Target, a bacterial guanylate kinase: MTIVLVGASGSGKSTIEDYFVSNLGYAKIVSYTTRQPRAGEINGKDYWFVSNQEFGELISKGELAEYEEYSQGRFYGTSKSEYTSGNKIVVLTPNGFRQLKRNLKLSQDILTVYVDASLGNRMVRYIKRCGVDKFTYDDKNEICSRVERDFGMFLGIKDEVDFVVDSNESVLNAVNSIIGEVRKREIIKEDLSWS

Starting antibody Fv, with each chain numbered sequentially: VH: EVQLQQSGVELVRAGSSVKMSCKASGYDFSSSNMNWVKQRPGQGLEWIGYNSIEFGSIAYNEKFKGKTTLTVDKSSSTAYMQLRSLTSEDSAVYFCARFPNDQDEIERTYWGQGTTLTVSS VL: DIQMTQIPSSLSASLGDRVSISCRASQDIEDELNWYQQKPDGTIKLLIYFADKLASGVPSRFSGSGSGTDYSLTISNLEQEDIATYFCQQDEIFPLTFGGGTKLEIK

All structures and binding outcomes here are predictions, with no measured affinities behind them.

## Mutant 1

Q: What follows from heavy-chain E105P in CDR-H3 and light-chain Q27Y in CDR-L1?

A: The mutant is predicted to bind better and becomes the current lead. Light-chain Gln27 only grazes target Glu142 and Arg146, whereas tyrosine rests its broad ring against Arg146. Heavy-chain position 105 makes no steady contact either way, though proline may stiffen the loop. Either mutation could be responsible.

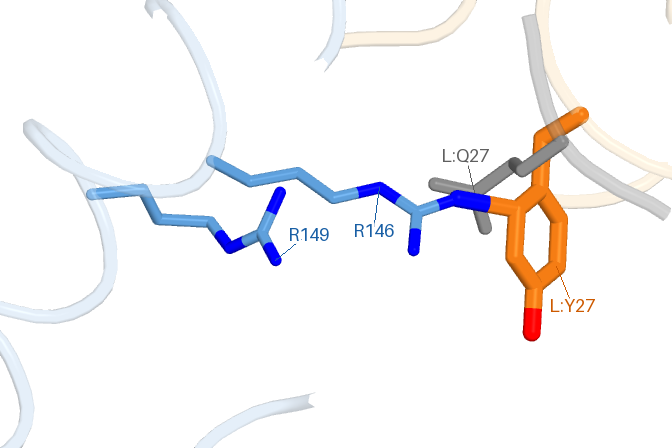
Light-chain Q27Y beside target Arg146 and Arg149, with the old side chain gray, the new one orange and target residues blue. Here and below, any dashes link polar atoms that lie close in one sampled model; only those that persist from model to model count as bonds in the text.

## Mutant 2

Q: How do heavy-chain N101P and D102Y, neighbors in CDR-H3, fare?

A: They are inferior by the score and are dropped. Heavy-chain Tyr102 lies against target Thr34, Arg35, Gly73 and Arg74 but lacks aspartate's hydrogen bond to the Gln36 backbone. Heavy-chain Pro101 makes no steady contact, and Pro100 loses its backbone hydrogen bond to target Gln72. The new packing may not repay these bonds.

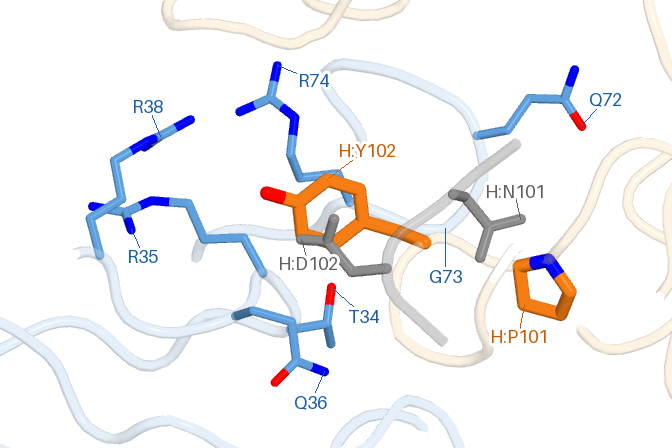
Heavy-chain D102Y and N101P near target Thr34, Arg35, Gln36, Gln72 and Arg74.

## Mutant 3

Q: What about heavy-chain S52N and F55V in CDR-H2, with F99L and Q103N in CDR-H3?

A: This set is superior by the score, and all four carry forward. Unlike serine, heavy-chain Asn52 reaches target Asn52 and Glu69 with hydrogen bonds. Heavy-chain Val55 preserves packing against target Asn52 and Phe75, while heavy-chain Leu99 only skims target Gln72. Heavy-chain position 103 moves its hydrogen bond from the target backbone at Thr34 to Gly73. The added bonds plausibly help, but no mutation is tested alone.

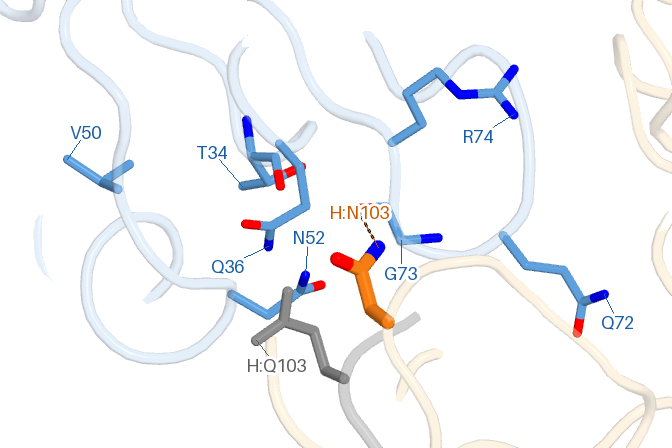
Heavy-chain Q103N among target Thr34, Asn52 and Gly73.

## Mutant 4

Q: What happens when heavy-chain V55F accompanies light-chain E92K in CDR-L3?

A: Predicted binding is about the same, so the current lead stays. Heavy-chain Phe55 still meets target Phe75, exchanging target Asn52 for Gly56 and Ile59. Light-chain Lys92 loses the salt bridge to target Arg74 but keeps the backbone hydrogen bond. Either both changes matter little or they cancel.

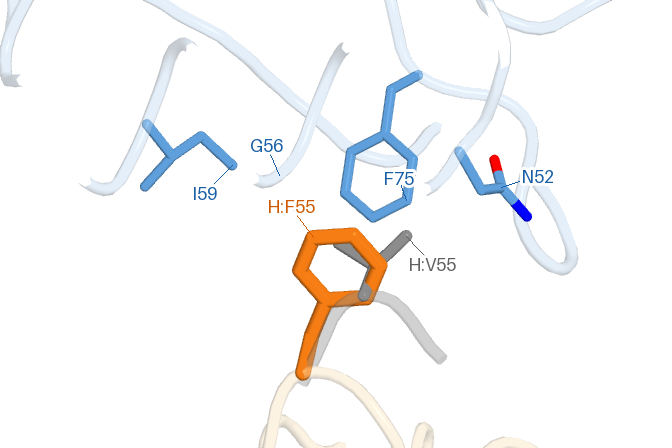
Heavy-chain V55F with target Asn52, Gly56, Ile59 and Phe75.

## Mutant 5

Q: How does the pairing of heavy-chain N33D in CDR-H1 and Y50H in CDR-H2 compare?

A: It is predicted to bind worse and is set aside. Heavy-chain His50 hydrogen-bonds to target Glu69 and Gln72 but lacks tyrosine's packing against them. Heavy-chain Asp33, like asparagine, hardly reaches target Gln72, and heavy-chain Pro100 loses its bond there. The smaller ring, or extra negative charge near target Glu69, may be the cost.

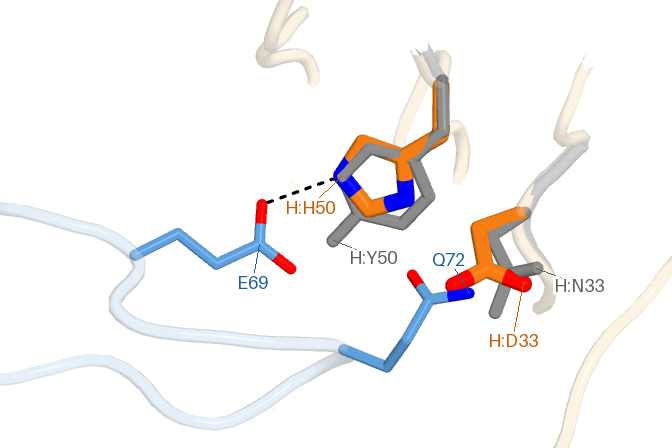
Heavy-chain Y50H and N33D at target Glu69 and Gln72, with the old binder laid onto the new pose.

## Mutant 6

Q: What do light-chain E92Q and F94K do in CDR-L3?

A: The mutant is inferior by the score, and neither is kept. Light-chain Phe94 lies along target Glu69 through Gln72; lysine retains the backbone pairing with target Tyr70 and bonds to the Glu69 backbone, but gives up that packing. Neutral light-chain Gln92 cannot form the salt bridge to target Arg74. Since mutant 4 tolerates losing that bridge, the missing ring is the likelier cause.

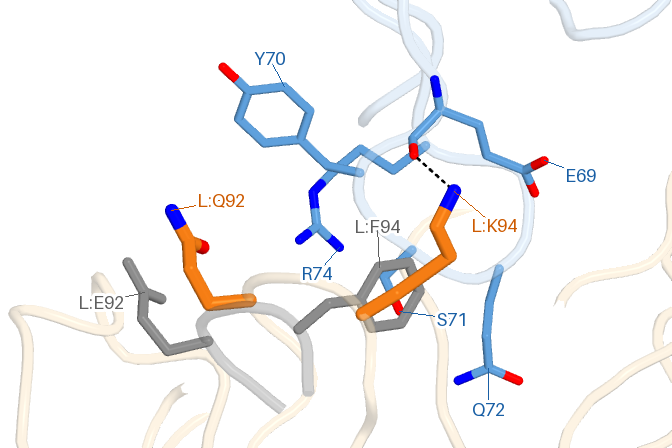
Light-chain F94K and E92Q beside target Glu69 through Gln72 and Arg74.

## Mutant 7

Q: What comes of heavy-chain L99D with light-chain D91E in CDR-L3?

A: The pair is predicted to bind far worse and is discarded. Both new residues hydrogen-bond to target Gln72, but heavy-chain Pro100 and Asn101 lose their hold on it, and heavy-chain Asn103 releases target Gly73. Two carboxylates around one glutamine may repel each other and unsettle CDR-H3.

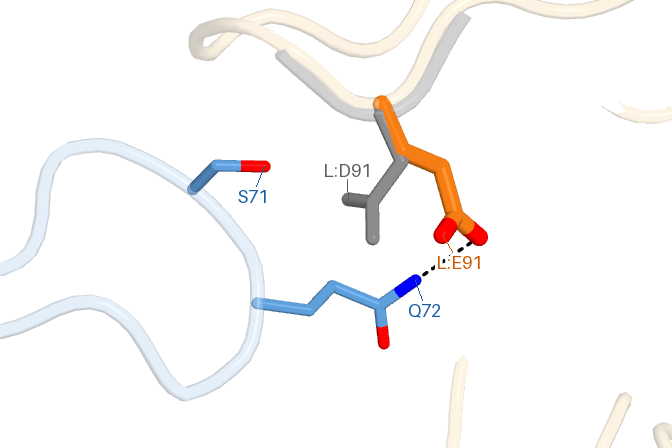
Light-chain D91E at target Ser71 and Gln72, with the old binder overlaid on the new pose.

## Mutant 8

Q: Where do heavy-chain S57T in CDR-H2 and D102E in CDR-H3 leave the design?

A: It is predicted to bind better and becomes the current lead. Heavy-chain Thr57 keeps serine's hydrogen bond to target Glu69 and, with an extra methyl group, also meets target Phe75. Heavy-chain Asp102 brushes target Arg74, while glutamate has no steady partner. The contacts point to threonine, although its effect is not isolated.

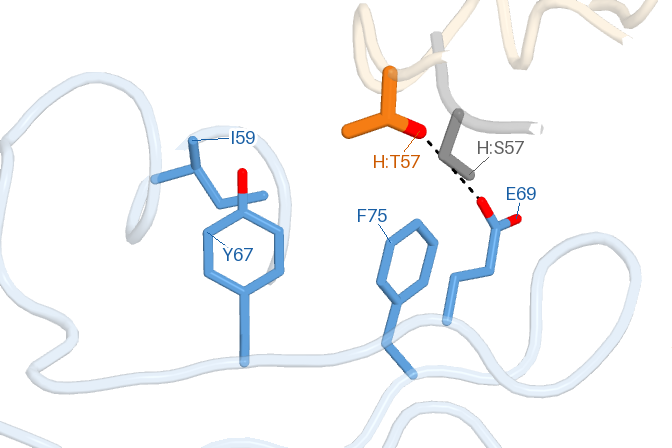
Heavy-chain S57T near target Ile59, Tyr67, Glu69 and Phe75.

## Mutant 9

Q: How do heavy-chain N33Y and T57S fare alongside light-chain D91H and F94Y?

A: They are far inferior by the score, and none carries forward. Heavy-chain Tyr33 gains contact with target Glu69 and Gln72, and light-chain His91 and Tyr94 both bond to the target Gln72 backbone. However, the pose shifts, heavy-chain Ser57 makes no steady contact, and heavy-chain Tyr50 and Asn52 lose some of theirs. Added bulk around this target loop may displace CDR-H2.

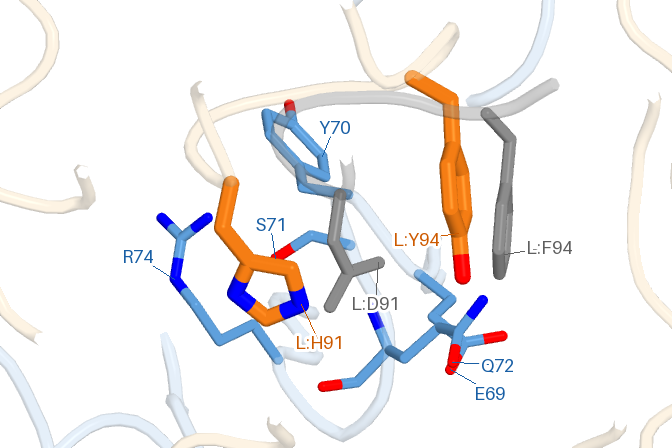
Light-chain F94Y and D91H with target Glu69 through Gln72 and Arg74.

## Mutant 10

Q: What results from heavy-chain T57S and N101E, plus light-chain Y27Q and, in CDR-L2, A55Y?

A: This mutant is predicted to bind far worse and is dropped. Heavy-chain Ser57 still bonds to target Glu69 but leaves Phe75, and light-chain Gln27 lacks tyrosine's packing against the target helix at Glu142 and Ser145. Heavy-chain Glu101 stays against target Gln72, now with a charge, while light-chain Tyr55 has no steady partner. Lost packing may contribute, but the blame cannot be divided.

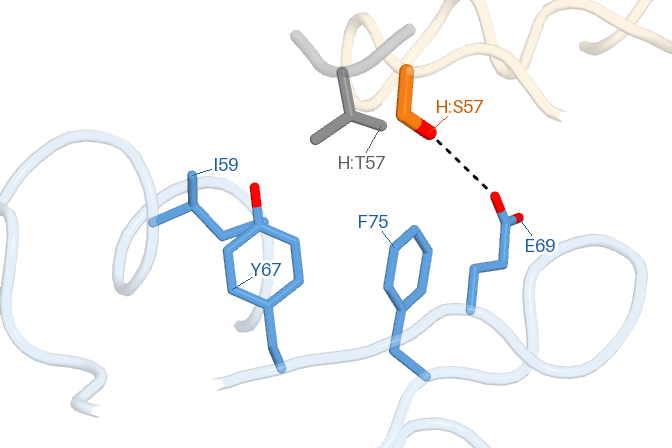
Heavy-chain T57S near target Ile59, Tyr67, Glu69 and Phe75.

## Mutant 11

Q: What is the effect of heavy-chain N52F and N101P?

A: The result is inferior by the score, so the current lead stands. Heavy-chain Phe52 presses against target Asn52, Gly73 and Phe75 but cannot make the amide's hydrogen bonds to target Asn52 and Glu69. Heavy-chain Thr57 also loses its bond to that glutamate, which may be left short of polar partners. Heavy-chain Pro101 still contacts target Gln72, though it could strain the loop.

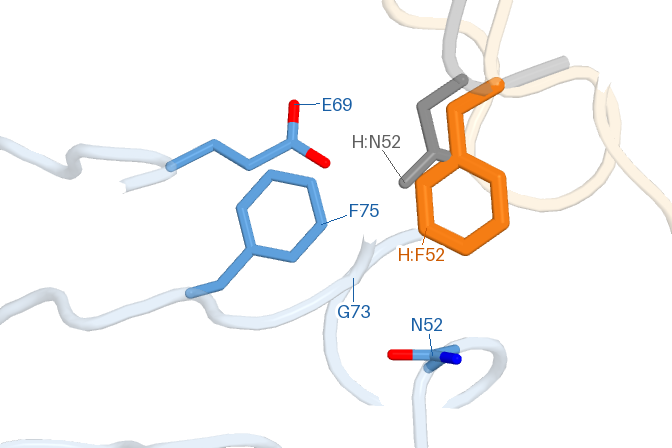
Heavy-chain N52F among target Asn52, Glu69, Gly73 and Phe75.

## Mutant 12

Q: How does CDR-H3 take two histidines, heavy-chain L99H and N103H?

A: The mutant is predicted to bind worse, and neither is retained. Heavy-chain His99, like leucine, only grazes target Gln72. Heavy-chain His103 bonds to target Gln36 and the Thr34 backbone instead of Gly73, and heavy-chain Pro100 loses its bond to target Gln72. The new contacts seem a poor substitute for holding that target loop.

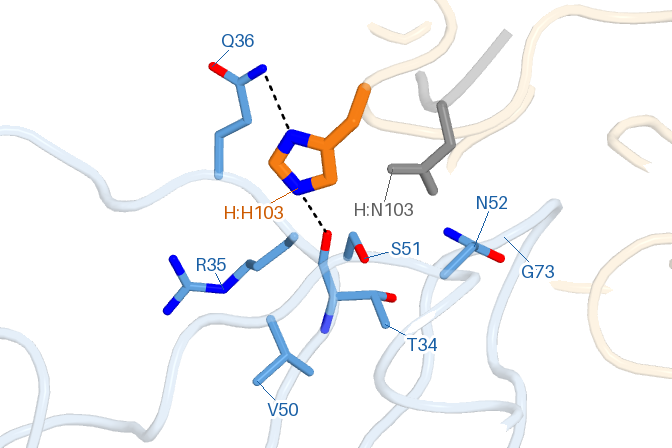
Heavy-chain N103H near target Thr34, Gln36 and Gly73.

## Mutant 13

Q: What do heavy-chain V55Q and L99Y bring?

A: By the score the pair is far inferior, and it is discarded. Heavy-chain Tyr99 sits more fully against target Gln72, but polar heavy-chain Gln55 scarcely meets valine's partners, target Asn52 and Phe75. Heavy-chain Thr57 loses target Glu69 and Phe75, and heavy-chain Asn52 loses its bond to target Asn52. A hydrophobic residue at heavy-chain position 55 may help seat CDR-H2.

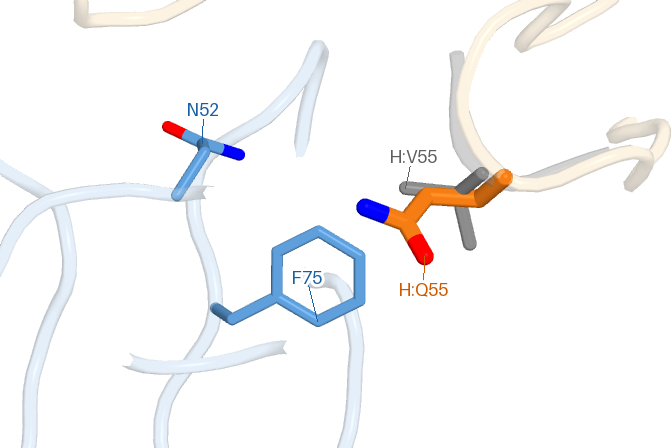
Heavy-chain V55Q at target Asn52 and Phe75, with the old binder superimposed on the new pose.

## Mutant 14

Q: How does heavy-chain Y50F perform with light-chain I93M in CDR-L3?

A: The score is about level, and the current lead remains. Heavy-chain Phe50 loses the hydrogen bonds to target Glu69 and Gly73 but still lies against Glu69 and Gln72. Light-chain position 93 stays marginal to the interface. Together with mutant 5, this suggests that tyrosine's six-membered ring matters more than its hydroxyl.

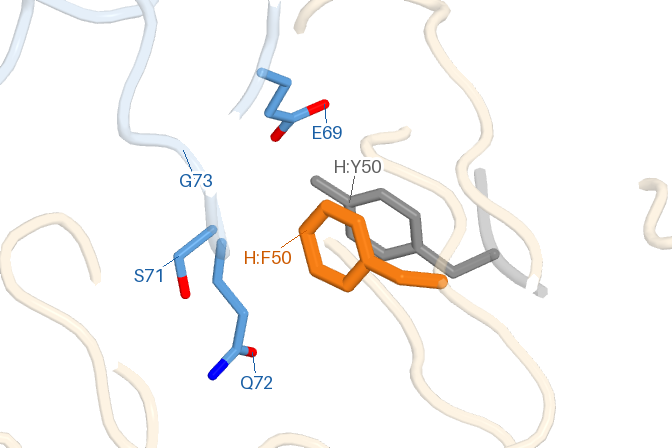
Heavy-chain Y50F beside target Glu69, Ser71, Gln72 and Gly73.

## Mutant 15

Q: What happens with heavy-chain N33D and light-chain D91W?

A: The combination is predicted to bind worse and is not kept. Light-chain Trp91 maintains the backbone bond to target Ser71 but loses aspartate's hydrogen bond and packing with Gln72, perhaps because it fits poorly. Heavy-chain Asp33 makes no steady contact. New salt bridges from heavy-chain Glu102 and light-chain Glu32 to target Arg74 apparently fail to compensate.

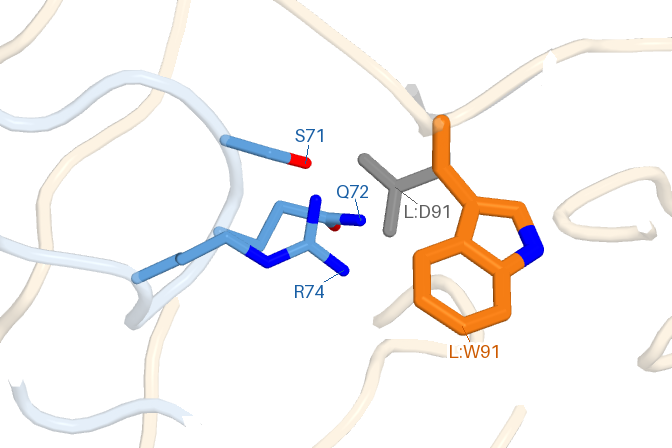
Light-chain D91W near target Ser71, Gln72 and Arg74.

## Mutant 16

Q: How do light-chain Y27H and F94L compare with the current lead?

A: They are inferior by the score and are dropped. Light-chain His27 touches target Ser145 but no longer Glu142. Light-chain Leu94 keeps the backbone pairing with target Tyr70 but stops packing against Tyr70 and Gln72. Heavy-chain Asn35 and Asn52 also lose their hydrogen bonds to the target. The smaller side chains may cover too little surface.

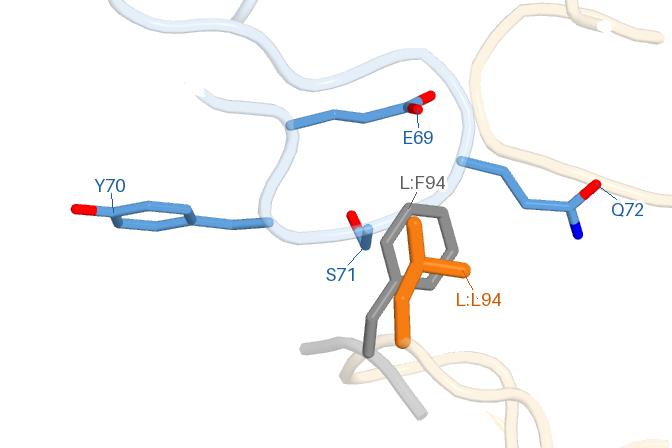
Light-chain F94L alongside target Glu69, Tyr70, Ser71 and Gln72.

## What the predictions favor

The best design is mutant 8, predicted to bind far better than the start, with a moderately confident modelled interface. It carries heavy-chain S52N, F55V, S57T, F99L, D102E, Q103N and E105P, and light-chain Q27Y.

Its sequence: VH: EVQLQQSGVELVRAGSSVKMSCKASGYDFSSSNMNWVKQRPGQGLEWIGYNNIEVGTIAYNEKFKGKTTLTVDKSSSTAYMQLRSLTSEDSAVYFCARLPNENDPIERTYWGQGTTLTVSS VL: DIQMTQIPSSLSASLGDRVSISCRASYDIEDELNWYQQKPDGTIKLLIYFADKLASGVPSRFSGSGSGTDYSLTISNLEQEDIATYFCQQDEIFPLTFGGGTKLEIK

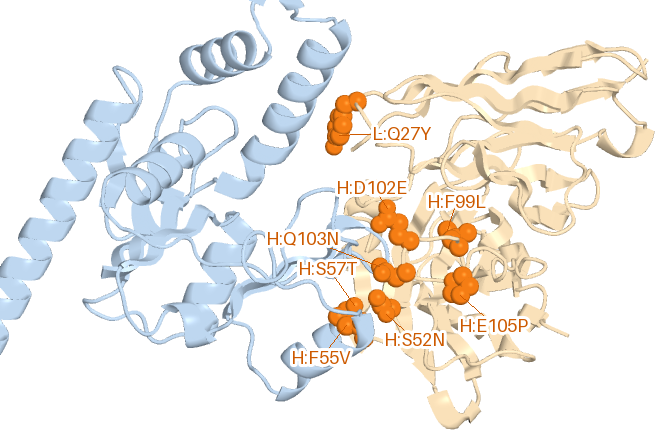
The final complex, with the target pale blue, the binder pale orange and side chains that differ from the start as orange spheres.

Because the mutations come in groups, preferences at single positions are inferences. The predictions favor a close hold on target Glu69 through Phe75, two strands joined by a loop bearing Gln72. Heavy-chain Asn35, the heavy-chain Pro100 backbone and compact light-chain Asp91 hydrogen-bond to that glutamine, while heavy-chain Asn103 holds target Gly73. Aromatic rings at heavy-chain position 50 and light-chain position 94 supply packing.

In CDR-H2, the favored heavy-chain residues are an amide at 52, a hydrophobic side chain at 55 and threonine at 57, giving target Glu69 polar partners and Phe75 nonpolar ones. Light-chain Tyr27 extends the interface to a target helix.

The heavy-chain Tyr50 hydroxyl and the light-chain Glu92 salt bridge appear dispensable. The predictions discourage crowding target Gln72 with extra acids, enlarging light-chain Asp91, removing the light-chain Phe94 ring, and trading CDR-H3's hydrogen bonds to the target loop for contacts elsewhere.